# Fitting a minibinder to a cadherin-like domain protein

The surface this binder covers is mostly β-strand, with exposed aromatic side chains and charged residues scattered around them. It belongs to a dystroglycan-type cadherin-like domain-containing protein from Actinomycetes. The binder, an 82-residue minibinder, meets it with two helices and the loop between them.

Target sequence: MADQTMLQGTNREAVRVALTGAVRTAPVGTPIVGTDESYNTEVHRQEGYLSPDGVEVSFDENRQDFIPWQEASAIRTDIIEATTAIAYTMWETGPGKLAEYLGVPQSEIEDLAHGGVGFFTGGLPEFDNLQTIIDMFDKGKHQRTTFLQTQIAERGSITMNKEGVYGLQVTRNVYPAGPEYATVAPEAVGKTAWWEFNKNWKDASQISTGTDGTTPLSIASGAVPSGTVGTAYSHSFVAAGGMSPYTWTVSAGELPAGLSLAADGTVSGTPTAAGTEGLTVRVADANGLFATRALEMTVDPE

Starting binder: SEEREREIRERLRAFFLIFKYNLREWLKEDPGLTKEEAKEIMYEAFNFLAGDDFSPEEREIAKELMDEFIDEAYDEIKEELQ

Backbone model:
């Protein structure tokens, strides 16, 4: 009983952050991929996974002249446009991605007789104009930002650690989308980025609307009644906090034979074997937050 | 196969190491985070960030590898933080 109370009273919601990200590139003019859509691996190339430092998006409205080519006959005016840059570090573990970062073409990577690989650096790097897509994930909250036209401004430092992880630092300048988007995404022309957030990003001020608006998602710790072989059983789990509706699953172990758990949290059926089963139930809320409860269910003999 | 499993593990090694780093930070700030919760977070992160790069068959293998990884990493981190 004290252990159950202590588990319910934990600070888990207050301190948990699950922030992971990935970087992809594609040709400029590629259709924008929504958060509910899949990448096409023939078009979208994964560049790496974001370090824990995430991504810095900066806005520099300095005096970078940007003169549209379509205005060749017009009186030219110096235009100061906001310059957007994105900076990040990717974590990578393989020599292939390191070679790519260093500007080594795949054709110049040599398979060696002993089974390893080798390559020279110091050749001329190629800096293509690319669409750059950054995915970030935080416990069900998914953000996908599509920077419509980017070019590497600089490669920073390369770090190596004891785990064999390379930190590959990159800065990309972001430019307005050009005519390559005119057919596939006409509203994107002249814009720099599309920012998309999945449904779990809805107004954070309203996420915890349960009892007091700040209550973390939890599973009520009430007793789970025992069943009896051959007797119909029904028990409903109850969640508190978070945002309804709730979805229930068994995340570890098994229910007693003859019983099943519905998505609404109701365990029902007629048990067929006596014994005690250990299991973990999981509840997810409308925002993708979740909680679990480890428990035992006992079925008595007829 | 064992060879396919090894290839998938190599492709996911960076993702696994970054997830372990995040898991360590989460467990420092929330010691009550369970192993089951960590697994679910890892599956979701994989699906949004990496899953499209794998066939449905390869994703099933990746899930088994993620389970193995969390079983070991979670316990290792808990011992480190004692």
């Amino acid at each position: 009983m004290a252990d159950q109370t202590m588990l319910q009273g934990t600070n888990r919601e207050a301190v948990r952050v699950a922030l992971t990200g990935a970087v992809r590139t594609a040709p400029v003019g590629t259709p924008i991929v929504g958060t509910d859509e899949s990448y096409n691996t023939e078009v979208h190339r994964q560049e790496g996974y974001l370090s824990p430092d995430g991504v810095e998006v900066s806005f520099d409205e300095n005096r970078q002249d940007f003169i549209p080519w379509q205005e060749a006959s017009a009186i030219r005016t110096d235009i100061i446009e906001a310059t957007t840059a994105i900076a990040y570090t990717m974590w990578e573990t393989g020599p292939g991605k390191l070679a790519e970062y260093l500007g080594v073409p795949q054709s110049e990577i040599e398979d060696l007789a002993h089974g390893g690989v080798g390559f020279f650096t110091g050749g001329l790097p190629e800096f293509d104009n690319l669409q750059t897509i950054i995915d970030m994930f935080d416990k069900g909250k998914h953000q996908r930002t599509t920077f419509l036209q980017t070019q590497i401004a600089e490669r920073g430092s390369i770090t190596m650690n004891k785990e064999g992880v390379y930190g590959l630092q990159v800065t990309r300048n972001v430019y307005p989308a050009g005519p390559e988007y005119a057919t596939v995404a006409p509203e994107a022309v002249g814009k720099t980025a599309w920012w998309e957030f999945n449904k779990n990003w809805k107004d954070a001020s309203q996420i915890s609307t349960g009892t007091d608006g700040t209550t973390p998602l939890s599973i009520a710790s009430g007793a789970v009644p025992s069943g009896t072989v051959g007797t119909a059983y029904s028990h409903s789990f109850v969640a508190a906090g978070g945002m309804s509706p709730y979805t229930w699953t068994v995340s570890a172990g098994e229910l007693p034979a003859g019983l099943s758990l519905a998505a609404d949290g109701t365990v029902s059926g007629t048990p067929t074997a006596a014994g005690t089963e250990g299991l973990t139930v999981r509840v997810a809320d409308a925002n993708g937050l979740f909680a679990t409860r480890a428990l035992e269910m006992t079925v008595d003999p007829e | 196969s064992e060879e396919r499993e090894r290839e998938i593990r190599e492709r996911l090694r960076a993702f696994f190491l970054i997830f372990k780093y995040n898991l360590r930070e989460w467990l420092k700030e929330d010691p009550g985070l369970t192993k089951e919760e960590a697994k679910e977070i890892m599956y979701e992160a994989f699906n949004f960030l990496a899953g499209d790069d794998f066939s449905p068959e390869e994703r099933e293998i990746a899930k088994e590898l993620m389970d193995e990884f969390i079983d070991e990493a979670y316990d290792e981190i808990k011992e480190e933080l004692q």

All structures and changes in binding described here are computed predictions, and none has been checked by experiment. Each round edits the parent sequence, meaning the best design so far, and its edits are carried forward only if they improve on it.

## Where the helices cross the strands

Round 1. A quick check on R13→V with L49→H: gain, loss or wash?

Result: A large predicted loss. In the parent sequence, R13 in helix 1 rests against target T93. L49 in helix 2 nestles among target T20, G21, A22, D135 and F137, while its backbone hydrogen-bonds to target R24. The variant cannot be placed reliably on the target. Polar histidine may suit the leucine's niche poorly, but either edit could be responsible.

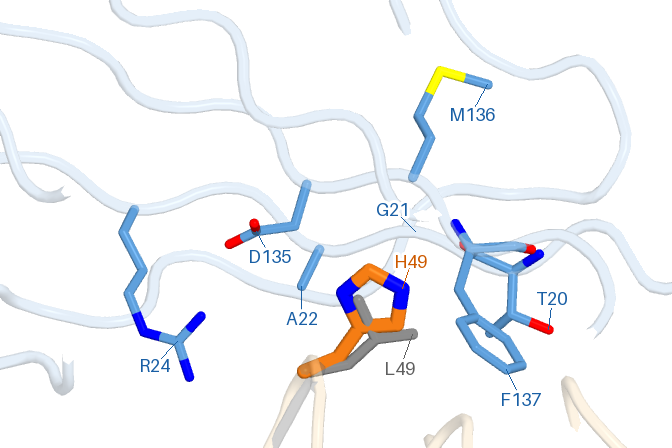
L49→H overlaid on the parent's pose, with the old side chain gray, the new one orange, and target residues including T20, A22 and F137 blue. Dashes in these pictures mark polar contacts in a single prediction; the description keeps to bonds found in a majority of the models.

Round 2. Claim: D53→S makes a better binder than the parent sequence. Agree or disagree?

Result: Disagree; it is predicted to bind worse. D53 in helix 2 forms a salt bridge with target R24, whereas neutral serine only grazes target Q46. The binder shifts, parting its W26 from target A18 and its D30 from target V15. The charge pair probably helps hold the whole binder in position.

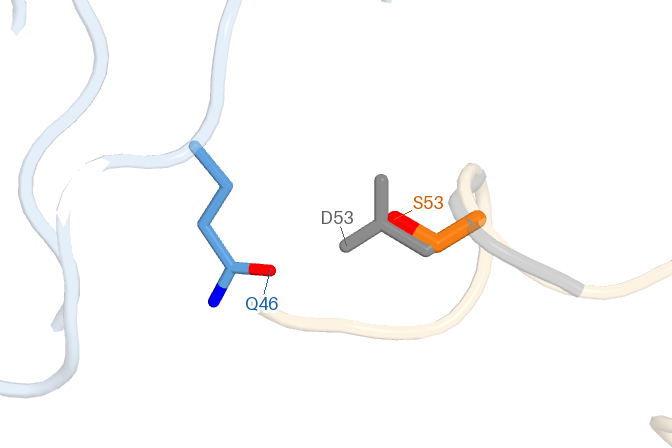
D53→S near target Q46, with the parent overlaid on the new pose.

Round 3. Would you say that E37→D with E40→K raises binding?

Result: It doesn't; predicted binding is about flat. In helix 2, E40 gives up a salt bridge with target R282 and contact with target F290, and E37 loses its light touch on target R12 and T292. Neither replacement finds a lasting partner, and the binder moves, taking its W26 off target A18. Apparently some salt bridges are dispensable.

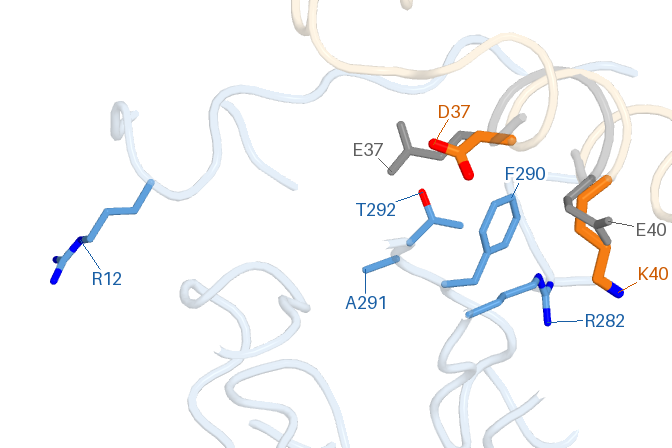
E37→D and E40→K with target R12, R282, F290 and T292.

Round 4. Does L33→M with E44→Q leave binding unchanged?

Result: No, predicted binding goes up, and both edits enter the parent sequence. Loop residue 33 leaves target R16 to brush target K139 and R282. In helix 2, Q44 stays against target F137 but lacks the glutamate's salt bridge to R282. Binder D30 now takes that arginine, trading target V15 for F290, and binder W26 meets target K139. Neutralizing position 44 may free the arginine for the loop, though neither edit is tested alone.

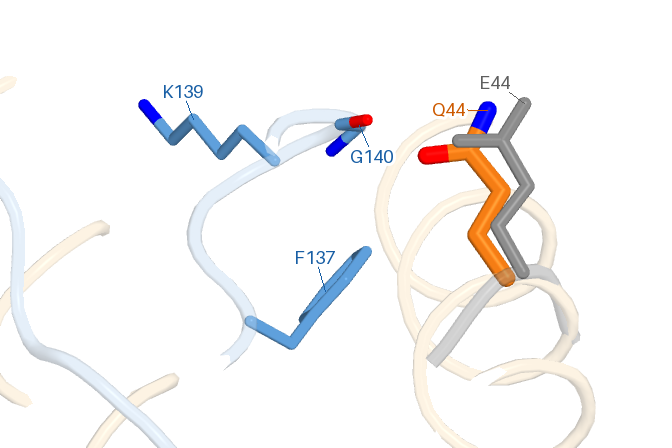
E44→Q beside target F137, K139 and G140, with the parent overlaid on the new pose.

## Helix 1 beside target Y49 and W91

Round 5. If you introduce L12→F and E25→G, does binding go down?

Result: Yes, it drops sharply in the prediction. These helix 1 positions lose faint contacts with target Y49 and A18, respectively. The binder repositions, breaking the hydrogen bond from its N22 to target T20, and its D30 switches from target R282 to R12. Glycine may loosen the helix, or the bulkier phenylalanine may change how it sits.

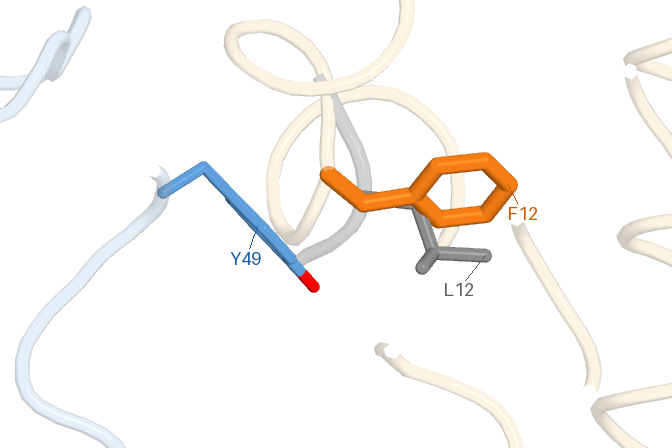
L12→F shown with target Y49.

Round 6. Is I18→D with M33→L a gain, a loss or a wash?

Result: A large computed loss. I18 lies against target Y49 and W91, while M33 only skims target K139 and R282. No trustworthy bound arrangement emerges for the variant. Since the starting binder tolerates leucine at 33, the likelier cause is aspartate, whose charge is costly to bury against aromatic rings.

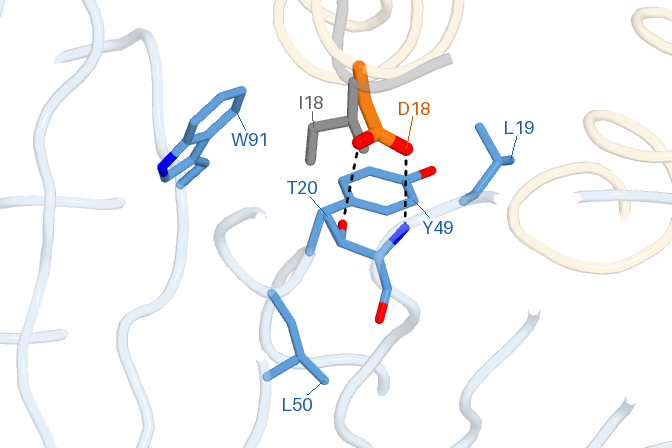
I18→D with target T20, Y49 and W91.

Round 7. Claim: I18→L with D52→E improves on the parent sequence. Do you agree?

Result: Disagree; modelled binding is weaker. L18 keeps target W91 but exchanges target Y49 for T20 and P52, and binder L17 gains target V165. In helix 2, E52 preserves the aspartate's contacts with target S38 and Y39, including the hydrogen bond to the Y39 backbone. Side-chain shape seems to matter even when chemistry is conserved, though either position could be the cause.

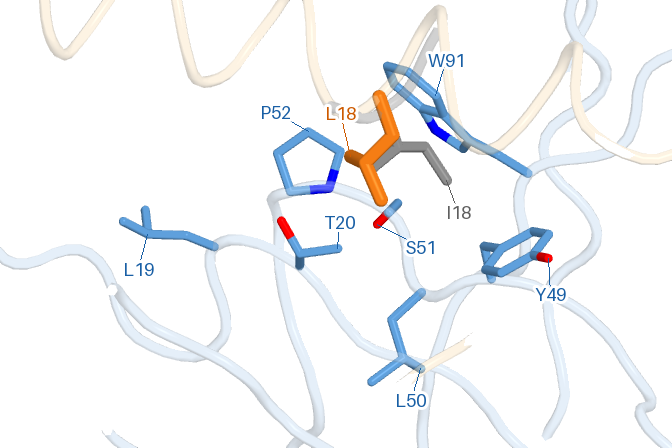
I18→L among target T20, Y49, P52 and W91.

## The flanks at target F137 and V165

Round 8. Does F48→I raise binding?

Result: It does in the prediction, and I48 joins the parent sequence. This helix 2 residue keeps target F137 and H142 and adds target D135. Elsewhere, binder W26 gains a hydrogen bond to target D138, while binder L49 loses contact with target F137. A smaller, branched hydrophobic side chain may let the helix settle more comfortably onto the strands.

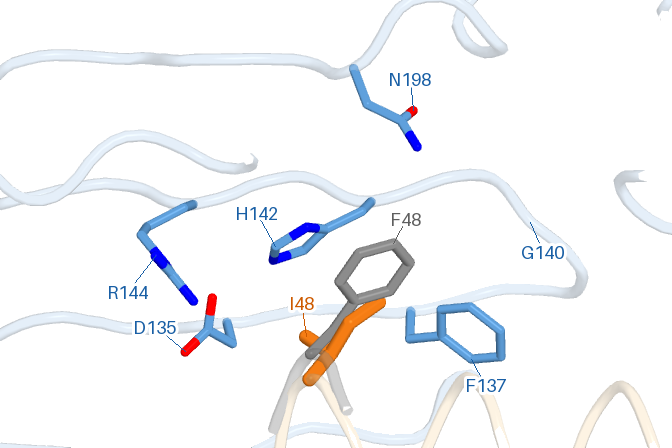
F48→I beside target D135, F137 and H142.

Round 9. Does binding stay the same with L17→P?

Result: No, it is predicted to fall. Leucine lightly touches target W91, T93 and V165. Proline sits more firmly against V165, but binder R13 loses its hydrogen bond to the backbone of target E163, and binder F15 leaves target T20. Proline cannot donate a backbone hydrogen bond, so it probably distorts helix 1.

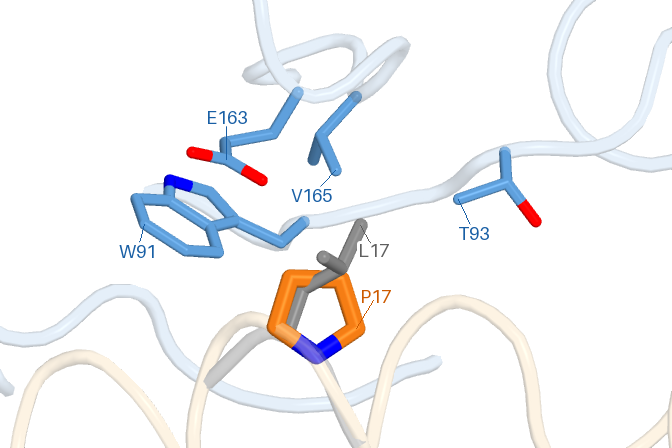
L17→P near target W91, T93, E163 and V165.

Round 10. If you make E40→N and Y43→K, does binding drop?

Result: No, computed binding holds roughly steady. Neither helix 2 position engages the target consistently, before or after. Binder D53 picks up target Q46, and binder F15 loses target T20. The edited sites presumably tolerate change because they lie outside the contact surface.

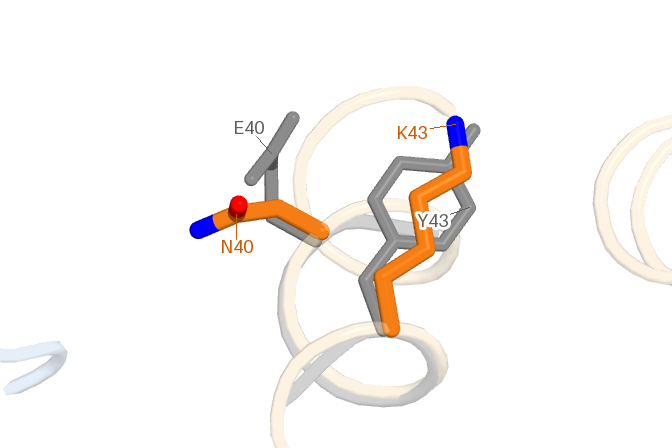
E40→N and Y43→K, with no target residue close enough to draw.

## The loop and the edges of the interface

Round 11. What about F15→K with D30→P: gain, loss or wash?

Result: A large predicted loss. K15 in helix 1 keeps target Y49 but not T20. P30 in the loop gives up both the salt bridge to target R282 and contact with target F290. Binder W26 also loses its bond to target D138, and binder I41 leaves target F137 and K139. Both edits plausibly contribute, one removing an aromatic ring and the other a charge pair.

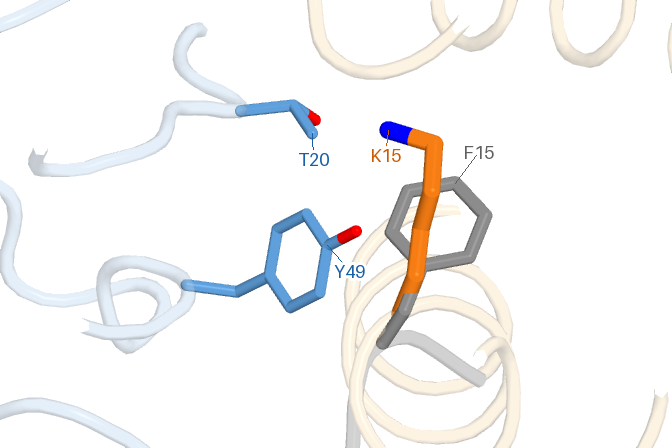
F15→K beside target T20 and Y49.

Round 12. Claim: E29→M with G32→A binds better than the parent sequence. Agree or disagree?

Result: Disagree; it is expected to bind worse. Residue 29, at the end of helix 1, swaps glancing contacts with target K139 and F290 for equally faint ones with R16 and V17. Loop residue 32 stops brushing target T249, S251 and R282. The binder shifts, separating its D30 from target F290 and its E37 from target R282. The loop may need glycine's flexibility, although the methionine could also be at fault.

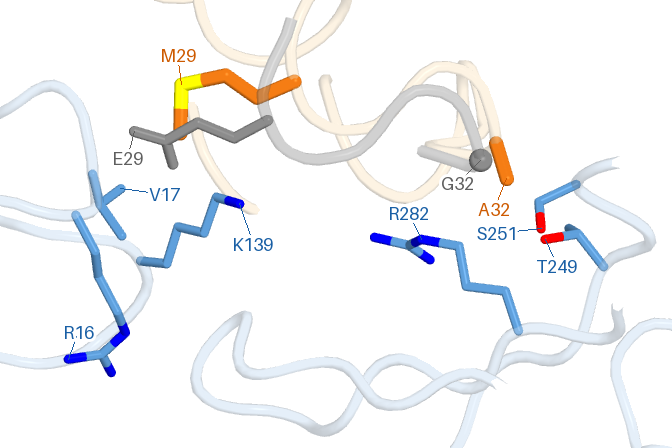
E29→M and G32→A with target R16, V17, K139 and R282.

Round 13. Would R13→K raise binding?

Result: It wouldn't; predicted binding is essentially level, so R13 stays. Lysine reproduces arginine's contact with target T93 and its hydrogen bond to the backbone of target E163. Either long, positively charged donor appears to serve this part of helix 1.

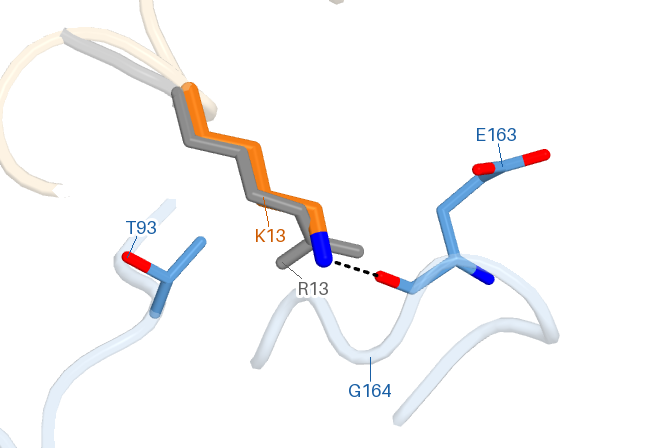
R13→K near target T93, E163 and G164.

Round 14. Does D30→N with A50→L leave binding unchanged?

Result: No, modelled binding goes down. Asparagine resembles aspartate without the charge, and it holds neither target R282 nor F290. L50 in helix 2 touches target Y49 as alanine does, but binder L49 loses target A22 and binder I41 loses target F137. The missing charge is a likely cause, and leucine's bulk may add to it.

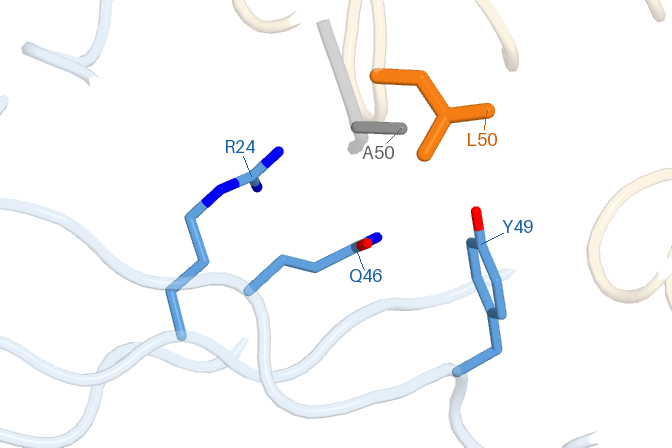
A50→L near target R24, Q46 and Y49.

Round 15. If you introduce Q44→Y, does binding go down?

Result: Yes, it is predicted to drop. Tyrosine keeps the glutamine's contact with target F137, reaches target G140 and hydrogen-bonds to target N198. These contacts do not explain the loss, a reminder that touching more of the target need not help.

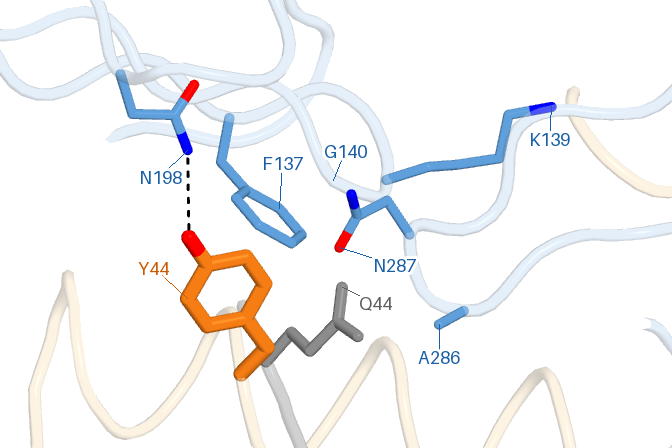
Q44→Y with target F137, G140 and N198.

Round 16. Is D30→Y with G32→D a gain, a loss or a wash?

Result: A predicted loss. Y30 abandons target R282 and F290 for a hydrogen bond to the backbone of target R12, and D32 loses the glycine's light contacts. As the binder moves, its R13 loses the bond to target E163 and its E37 the bridge to target R282. The new hydrogen bond seems a poor substitute, though the two edits' effects cannot be separated.

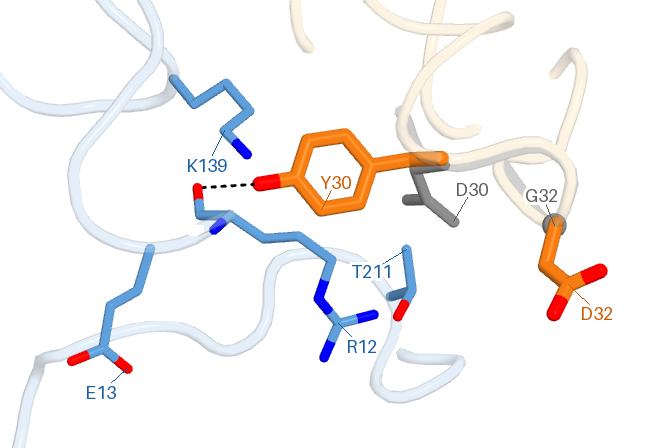
D30→Y and G32→D near target R12, E13 and K139, with the parent overlaid on the new pose.

Round 17. Claim: D30→S is a better binder than the parent sequence. Agree or disagree?

Result: Disagree; computed binding is weaker. Serine loses target R282 and F290 and finds no stable replacement. This edit isolates position 30 and suggests that losing the aspartate also contributes to the declines with proline, asparagine and tyrosine.

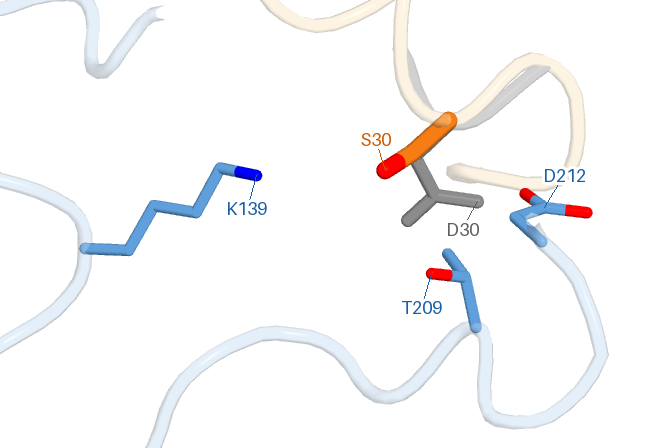
D30→S with target K139, T209 and D212, with the parent overlaid on the new pose.

## The interface as a whole

The best design comes from round 8 and carries L33→M, E44→Q and F48→I. It is predicted to bind far better than the starting binder, and its interface is modelled with confidence.

Final binder: SEEREREIRERLRAFFLIFKYNLREWLKEDPGMTKEEAKEIMYQAFNILAGDDFSPEEREIAKELMDEFIDEAYDEIKEELQ

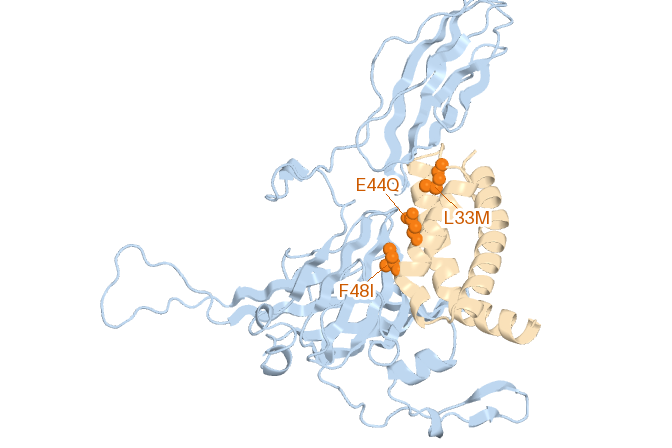
The final complex, with the target pale blue, the binder pale orange and the side chains that differ from the start as orange spheres.

The predictions favor a hydrophobic center of well-fitted side chains. On helix 1, F15 covers target T20 and Y49, and I18 meets target S51, P52 and W91. On helix 2, L49 lies over target T20 to A22, and I48 meets target D135, F137 and H142. The preference for isoleucine over phenylalanine at 48 is shown directly, whereas the evidence at 15, 18 and 49 comes from paired edits, as does the benefit of M33 with Q44.

Around that center, the predictions favor acidic side chains at binder positions 30 and 53, facing target R282 and R24, respectively. Binder N22, W26 and D52 supply hydrogen bonds, though none is tested alone. Position 13 accepts arginine or lysine, and positions 40 and 43 tolerate the polar replacements tried.

The modelled losses argue against removing either arginine's aspartate partner, putting proline inside helix 1 or placing tyrosine at 44. With less certainty, they also argue against charged or polar residues in the hydrophobic center, glycine at 25 and replacement of the loop's G32.